# A nanobody against a Bacteroidota acetyltransferase

A tryptophan, with the largest side chain a protein can offer, sits in a loop at this site on a Bacteroidota acetyltransferase. It shares the surface with a histidine and several small or branched nonpolar residues. All structures here are computed, and every effect on binding comes from a calculation on the interface rather than from an experiment.

Target: MKCGANTLITDSDWHLEDARTGKPQPIVIEDNVWLGVNVTVLKGVRIGANSVIGAHSLVVKDIPANVIAAGNPCKVIKAL

Starting nanobody: QVQLVESGGGLVQAGGSLRLSCAASGIIDSIFEEGWYRQAPGKERELVAGIVIGNDGRYYADSVKGRFTISRDNAKNTVYLQMNSLKPEDTAVYYCAAVSYDGRPRMYWGQGTQVTVSS

This is the structural model for those sequences.
């Protein structure tokens, strides 16, 4: 997967694995996503295109495209 | 353009308290997040606390949880950092930051205010 906006994550998936289970669950960050400082994205999460994730957020569920989301846990604040 | 001006820094003894203020002016309607960062000599700038505008979500670095409180006065466009039980390791320049969205996210910084905690 290619990220279009010089995010910290290019076309690579992050694997936040539980070593005991061993199952990879890819992280997908679509194009033009902006991640704030100290964002944590859990395994299996998709972040939709153009979305903006606030600092220190914990992303535990998919984030739709074209939103601003933030918090721990990360929640949608508003549409872009 | 957004301008951020910090105030309230100073010298305080360990165990004491300080309250920092950050007033925002300019084109501020698109700010969705504000926060405080700090930088001690020889260290990288680190996030201290932040507040999400719109849902009042707040977050803190582990090192300050329970001691620092972030708040915002929406009428004054001012964010505050109440710092209690201060420790010498809290000594740093504290920076206010804001993130706006106007077609793209942008980050703005204040000039910084020095906090010095003596033992």
């Amino acid at each position: 997967m290619k990220c279009g906006a010089n995010t910290l994550i290019t076309d690579s998936d992050w694997h936040l694995e539980d070593a005991r289970t061993g199952k990879p669950q890819p992280i997908v960050i679509e194009d033009n996503v902006w991640l704030g400082v100290n964002v944590t994205v859990l395994k299996g999460v998709r972040i939709g295109a153009n979305s903006v994730i606030g600092a220190h957020s914990l992303v535990v569920k998919d984030i739709p495209a074209n939103v601003i989301a933030a918090g721990n846990p990360c929640k949608v604040i508003k549409a872009l | 353009q957004v301008q951020l001006v910090e105030s309230g820094g100073g010298l305080v003894q360990a165990g004491g308290s300080l309250r920092l203020s950050c007033a925002a002016s300019g084109i501020i309607d698109s700010i969705f997040e504000e926060g405080w960062y700090r930088q001690a000599p020889g260290k990288e700038r680190e996030l201290v606390a932040g507040i999400v505008i719109g849902n009042d979500g707040r977050y803190y670095a582990d090192s300050v949880k329970g001691r620092f409180t972030i708040s915002r006065d929406n009428a004054k466009n001012t964010v505050y950092l109440q710092m209690n039980s201060l420790k010498p390791e809290d000594t740093a320049v504290y920076y206010c930051a804001a993130v706006s969205y106007d077609g793209r996210p942008r980050m703005y910084w204040g000039q910084g205010t020095q906090v010095t905690v003596s033992s």

Residues are numbered sequentially along each chain, without an antibody numbering scheme. Every swap is made in the binder, and each trial is compared with the incumbent, the best design so far.

## The strand surface and its neighbouring loop

What happens when F32, in CDR1, becomes methionine (F32M)?

Result: The swap is predicted to weaken binding. F32 rests against target V52 and I68, whereas the variant cannot be placed reliably. Methionine is also nonpolar, but its flexible chain may be a poor substitute for a flat ring.

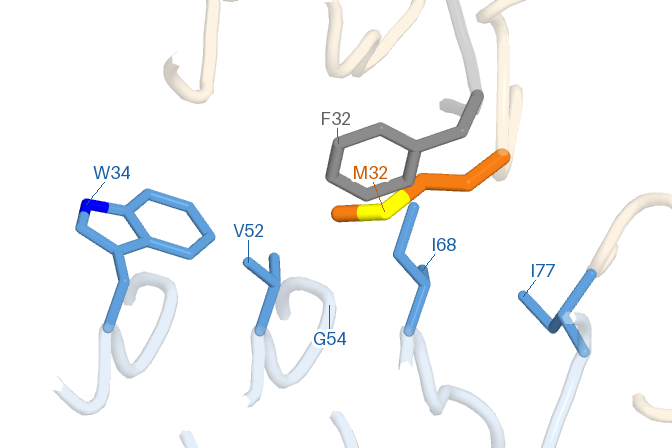
F32M near target V52 and I68, with the old side chain gray, the new one orange and target residues blue. The close-ups each come from a single predicted structure, whose polar contacts are dashed; only those that persist from model to model count as bonds in the text.

How does a branched side chain, F32L, fare?

Result: It is predicted to be deleterious. Again there is no trustworthy model of the complex, so leucine's contacts are unknown. Hydrophobicity alone seems insufficient beside target V52 and I68.

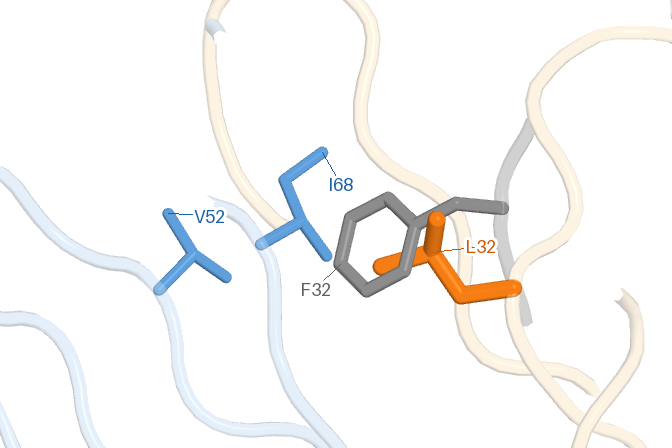
F32L with target V52 and I68.

What does Y101V do in CDR3?

Result: It is predicted to stabilize the complex, and the variant becomes the incumbent. Valine reaches the same target residues as tyrosine: V52, I68 and L80. Binder F32 also gains contact with target G54. A compact side chain may suit this aliphatic patch and let the neighbouring ring settle closer.

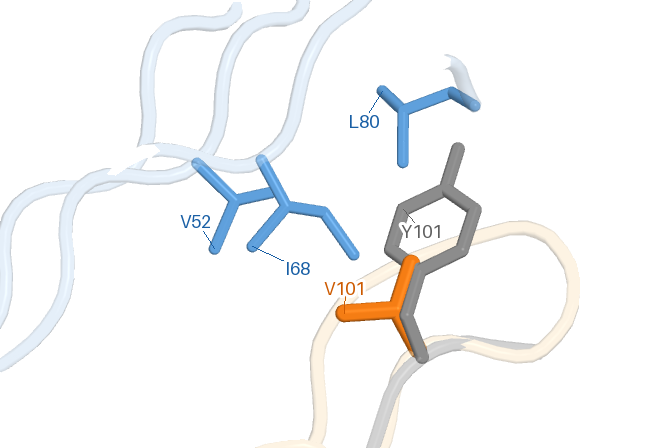
Y101V with target V52, I68 and L80.

## Around target A55 and A70

Does a shorter acid in CDR1, E33D, make a difference?

Result: The swap is predicted to impair binding. E33 lies against target G54 and A55 and hydrogen-bonds to the A55 backbone. Aspartate only grazes them, and the bond is gone. The charge is unchanged, so the missing methylene probably leaves it short of reach.

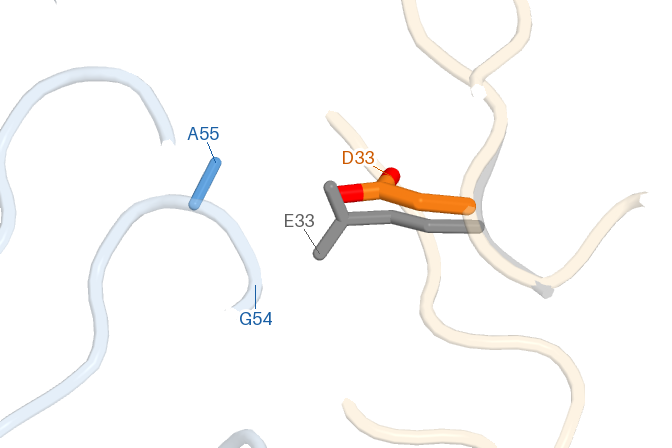
E33D with target G54 and A55.

What about adding a charge to CDR2 with G57D?

Result: The predicted effect is neutral, and the incumbent stays. Glycine has no consistent partner, and aspartate merely brushes target G71. Binder V52 loses its contact with target A70, apparently at little net cost.

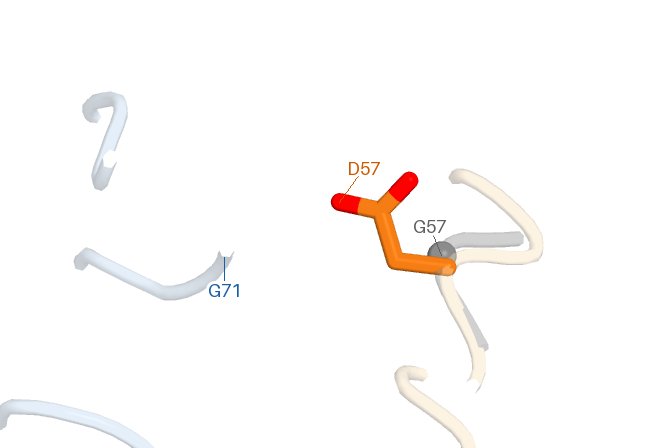
G57D with target G71.

What comes of one extra carbon in CDR2, V52I?

Result: Predicted binding is essentially unchanged, so the swap is not kept. Both valine and isoleucine sit against target A70, and the added carbon finds no new partner.

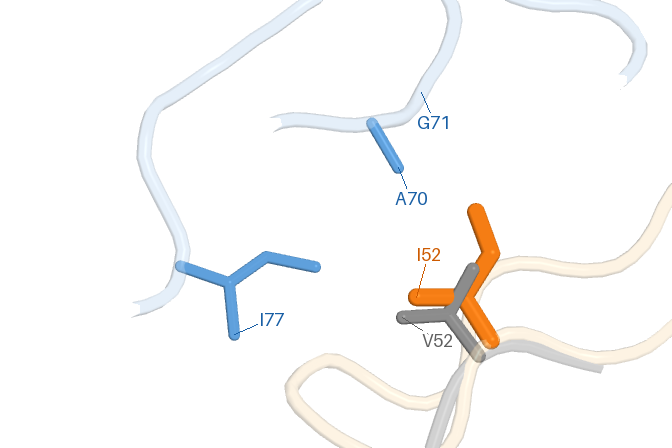
V52I with target A70, G71 and I77.

## The tryptophan and the strand surface

How does the complex respond to P105L in CDR3?

Result: The swap is predicted to destabilize it severely. P105 nestles against target W34 and V52, but the leucine variant has no dependable pose. Proline both stacks well on aromatic rings and restricts the backbone, and either property could matter here.

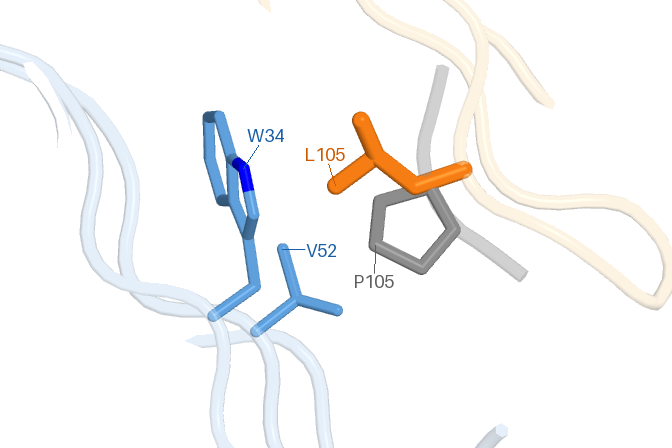
P105L with target W34 and V52.

Valine is small and nonpolar, so what does F32V do?

Result: It is predicted to weaken binding greatly. The incumbent's ring spans target V52, G54 and I68, while the variant's placement is uncertain. Valine is probably too small to cover that surface.

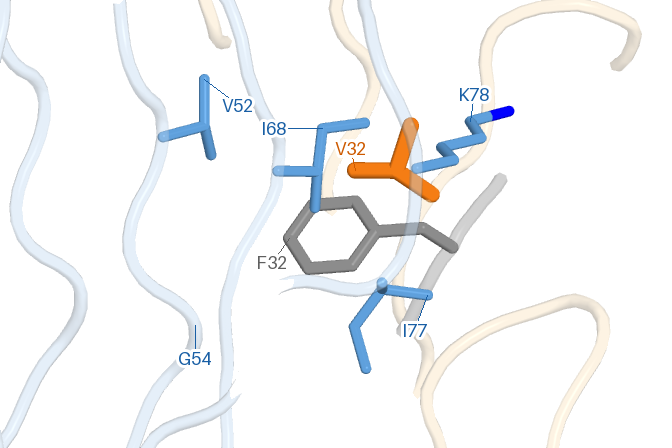
F32V with target V52, G54, I68 and I77.

What if CDR1 and CDR2 change together, in F32L+E33R+G54E+Y59W?

Result: The combination is predicted to be strongly deleterious. With no reliable pose, we know only what is put at risk: the packing of F32, the hydrogen bond from E33, binder G54's light touch on target I77, and Y59's contact with target A55 and H56. F32L is unfavorable alone, but the loss cannot be divided among these swaps.

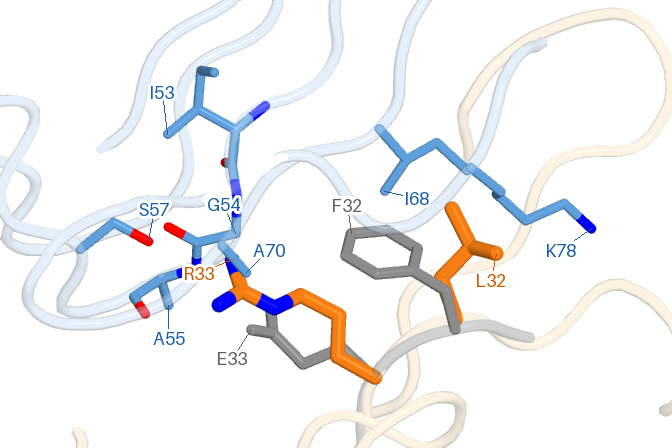
E33R and F32L, with the variant laid onto the earlier design's pose, near target G54, A55 and I68.

What follows from a polar amide, F32N?

Result: Binding is predicted to be badly impaired, and the binder's position becomes unclear. Asparagine presumably finds little to hydrogen-bond with among the nonpolar side chains that F32 covers.

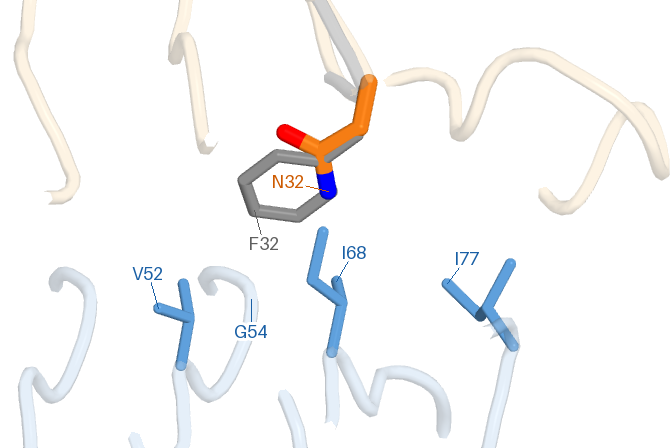
F32N, with the variant laid onto the earlier design's pose, near target V52, G54 and I68.

How does a set of ring-bearing swaps, F32Y+G54P+Y59F+V101W, compare?

Result: Together they are predicted to weaken binding. Y32 keeps target V52 and I68 but trades G54 for I77. Binder P54 gives up glycine's faint contact with I77, while F59 and W101 retain their predecessors' partners. Binder V99 loses target W34. Bulkier residues may shift the fit, though no single swap can be blamed.

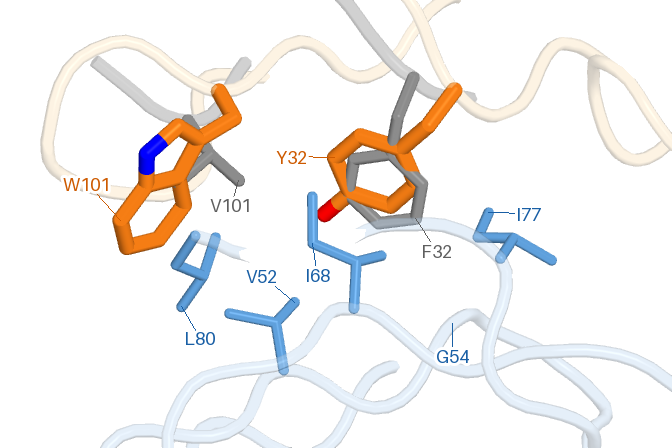
F32Y and V101W with target V52, G54, I68, I77 and L80.

## The histidine loop and the nonpolar patches

What happens when Y59G removes a side chain from CDR2?

Result: The swap is predicted to destabilize the complex. Tyrosine leans on target A55 and H56, whereas glycine hardly reaches H56. Lost packing is the likely cost, perhaps along with a looser backbone.

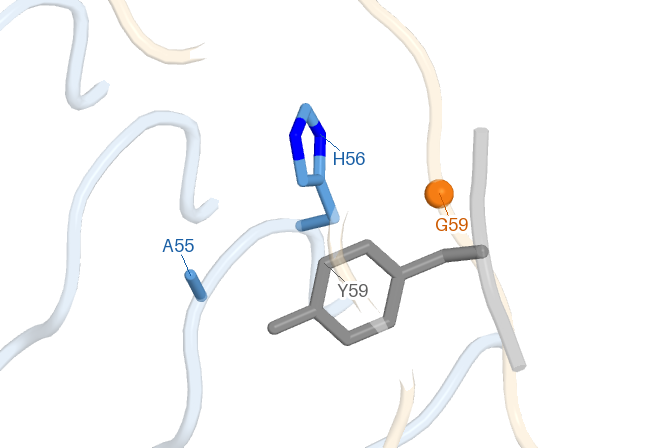
Y59G with target A55 and H56.

How does F32L behave alone, now that V101 is in place?

Result: It is predicted to impair binding sharply, again without a credible pose. The margin is wider than before, though the incumbent differs too. Leucine still seems unable to replace the ring on target V52, G54 and I68.

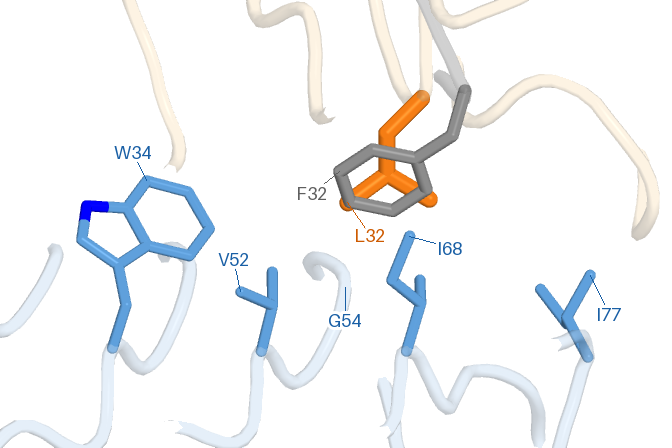
F32L with target W34, V52, G54, I68 and I77.

And an acid at that position, F32D?

Result: A large weakening of binding is predicted, with no settled placement. Burying a carboxylate against target V52 and I68 would strip away its water without supplying an opposite charge.

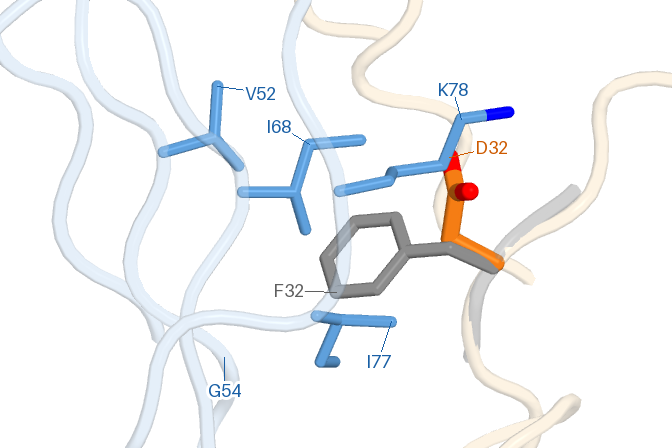
F32D, with the variant laid onto the earlier design's pose, near target V52, G54 and I68.

What does the same acid do in CDR3, as P105D?

Result: It is predicted to be highly deleterious. No convincing pose replaces proline's fit against target W34 and V52. Since nonpolar leucine also fares badly, losing proline's shape or rigidity is a likelier common cause than charge.

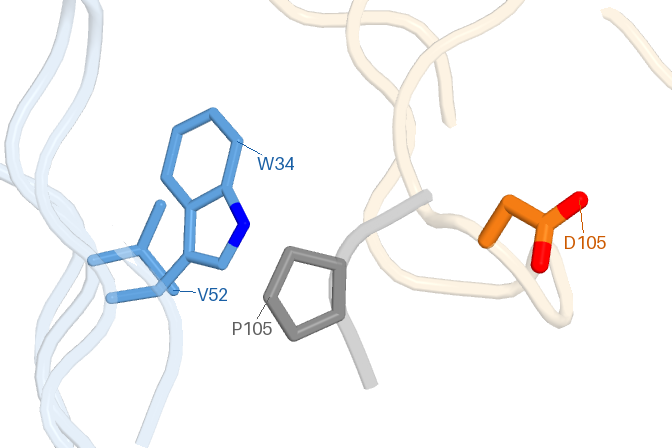
P105D, with the variant laid onto the earlier design's pose, near target W34 and V52.

Does removing just a hydroxyl, Y59F, matter?

Result: The swap is predicted to strengthen binding and joins Y101V in the incumbent. Both rings contact target A55 and H56, so the contacts do not explain the gain. Possibly the hydroxyl is partly buried without a good partner.

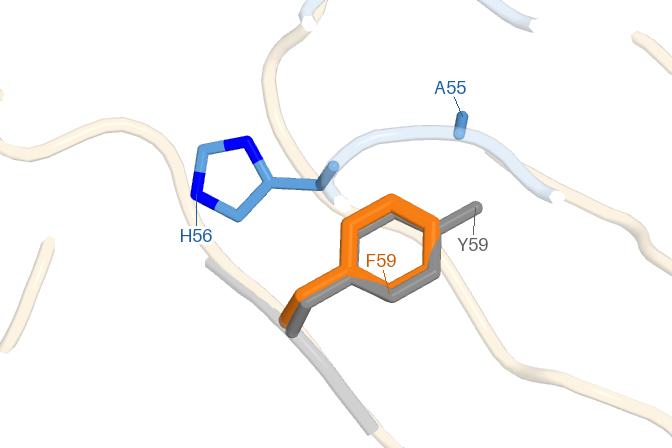
Y59F with target A55 and H56.

What is the effect of E33Q+V52I+F59Q+S100A, spread across all three CDRs?

Result: The set is predicted to improve binding, and all four swaps are carried forward. Q33 preserves glutamate's packing and its hydrogen bond to the target A55 backbone. I52 reaches target I77 as well as A70. Q59 only skims A55 and H56, and position 100 remains without a steady partner.

In the framework, binder Y37 leaves target V37 to pack against and hydrogen-bond with H56, while binder M107 takes up V37. This rearrangement may offset the loss of the ring at 59. No swap can claim the gain individually, and V52I alone was predicted to be neutral.

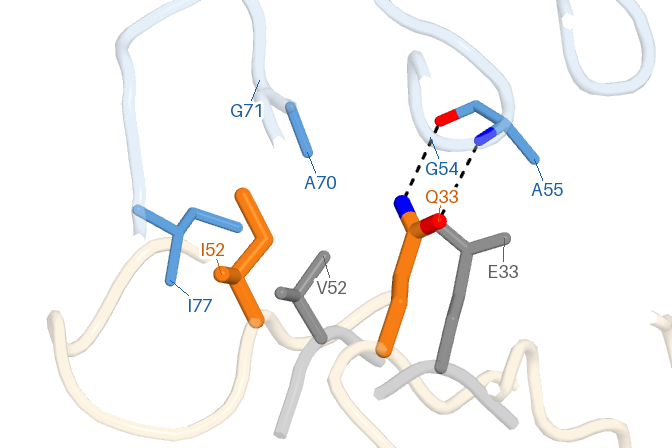
E33Q and V52I with target G54, A55, A70, G71 and I77.

What does adding a hydroxyl, F32Y, do to this incumbent?

Result: It is predicted to destabilize the complex greatly, and the variant has no secure pose. The hydroxyl may be awkward to accommodate beside target V52, G54 and I68. Tyrosine did fit in the earlier combination, so its placement seems to depend on context.

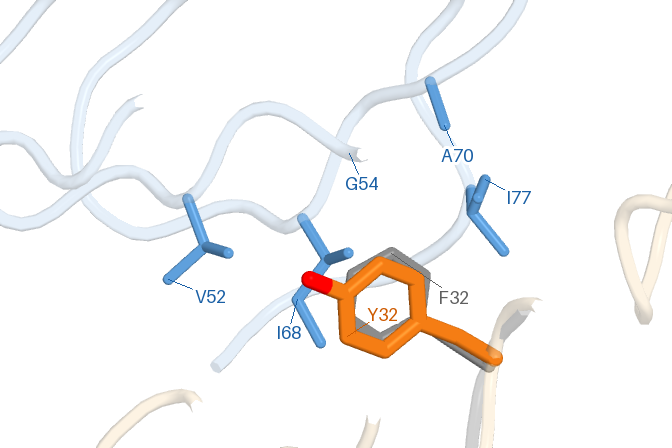
F32Y with target V52, G54, I68, A70 and I77.

## The whole interface

The best design carries E33Q+V52I+Y59Q+S100A+Y101V relative to the start. It is predicted to bind far more strongly, although its modelled interface is only moderately certain.

Best design: QVQLVESGGGLVQAGGSLRLSCAASGIIDSIFQEGWYRQAPGKERELVAGIIIGNDGRQYADSVKGRFTISRDNAKNTVYLQMNSLKPEDTAVYYCAAVAVDGRPRMYWGQGTQVTVSS

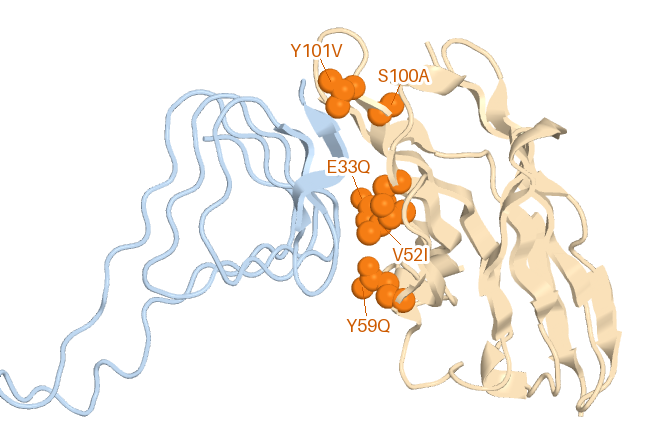
The final complex, with the target pale blue, the binder pale orange and side chains that differ from the start as orange spheres.

What does this target want from a binder? The predictions favor phenylalanine at 32, over target V52, G54 and I68, and proline at 105, against target W34 and V52. Every replacement tried at either position is predicted to weaken binding. They also favor compact valine over tyrosine at 101, and glutamate or glutamine at 33, long enough to reach the target A55 backbone.

Around this core, binder V99 meets target W34, M107 meets V37, and framework Y37 and L47 flank H56. Binder position 52 accepts valine or isoleucine beside target A70. At 59, phenylalanine is favored over tyrosine, and glutamine is accommodated in the design where Y37 bonds to H56.

The predictions argue against aliphatic or polar replacements for F32, losing P105, shortening residue 33 and reducing 59 to glycine. Binder R104 also lies near the like-charged target K2, a possible repulsion that remains untested.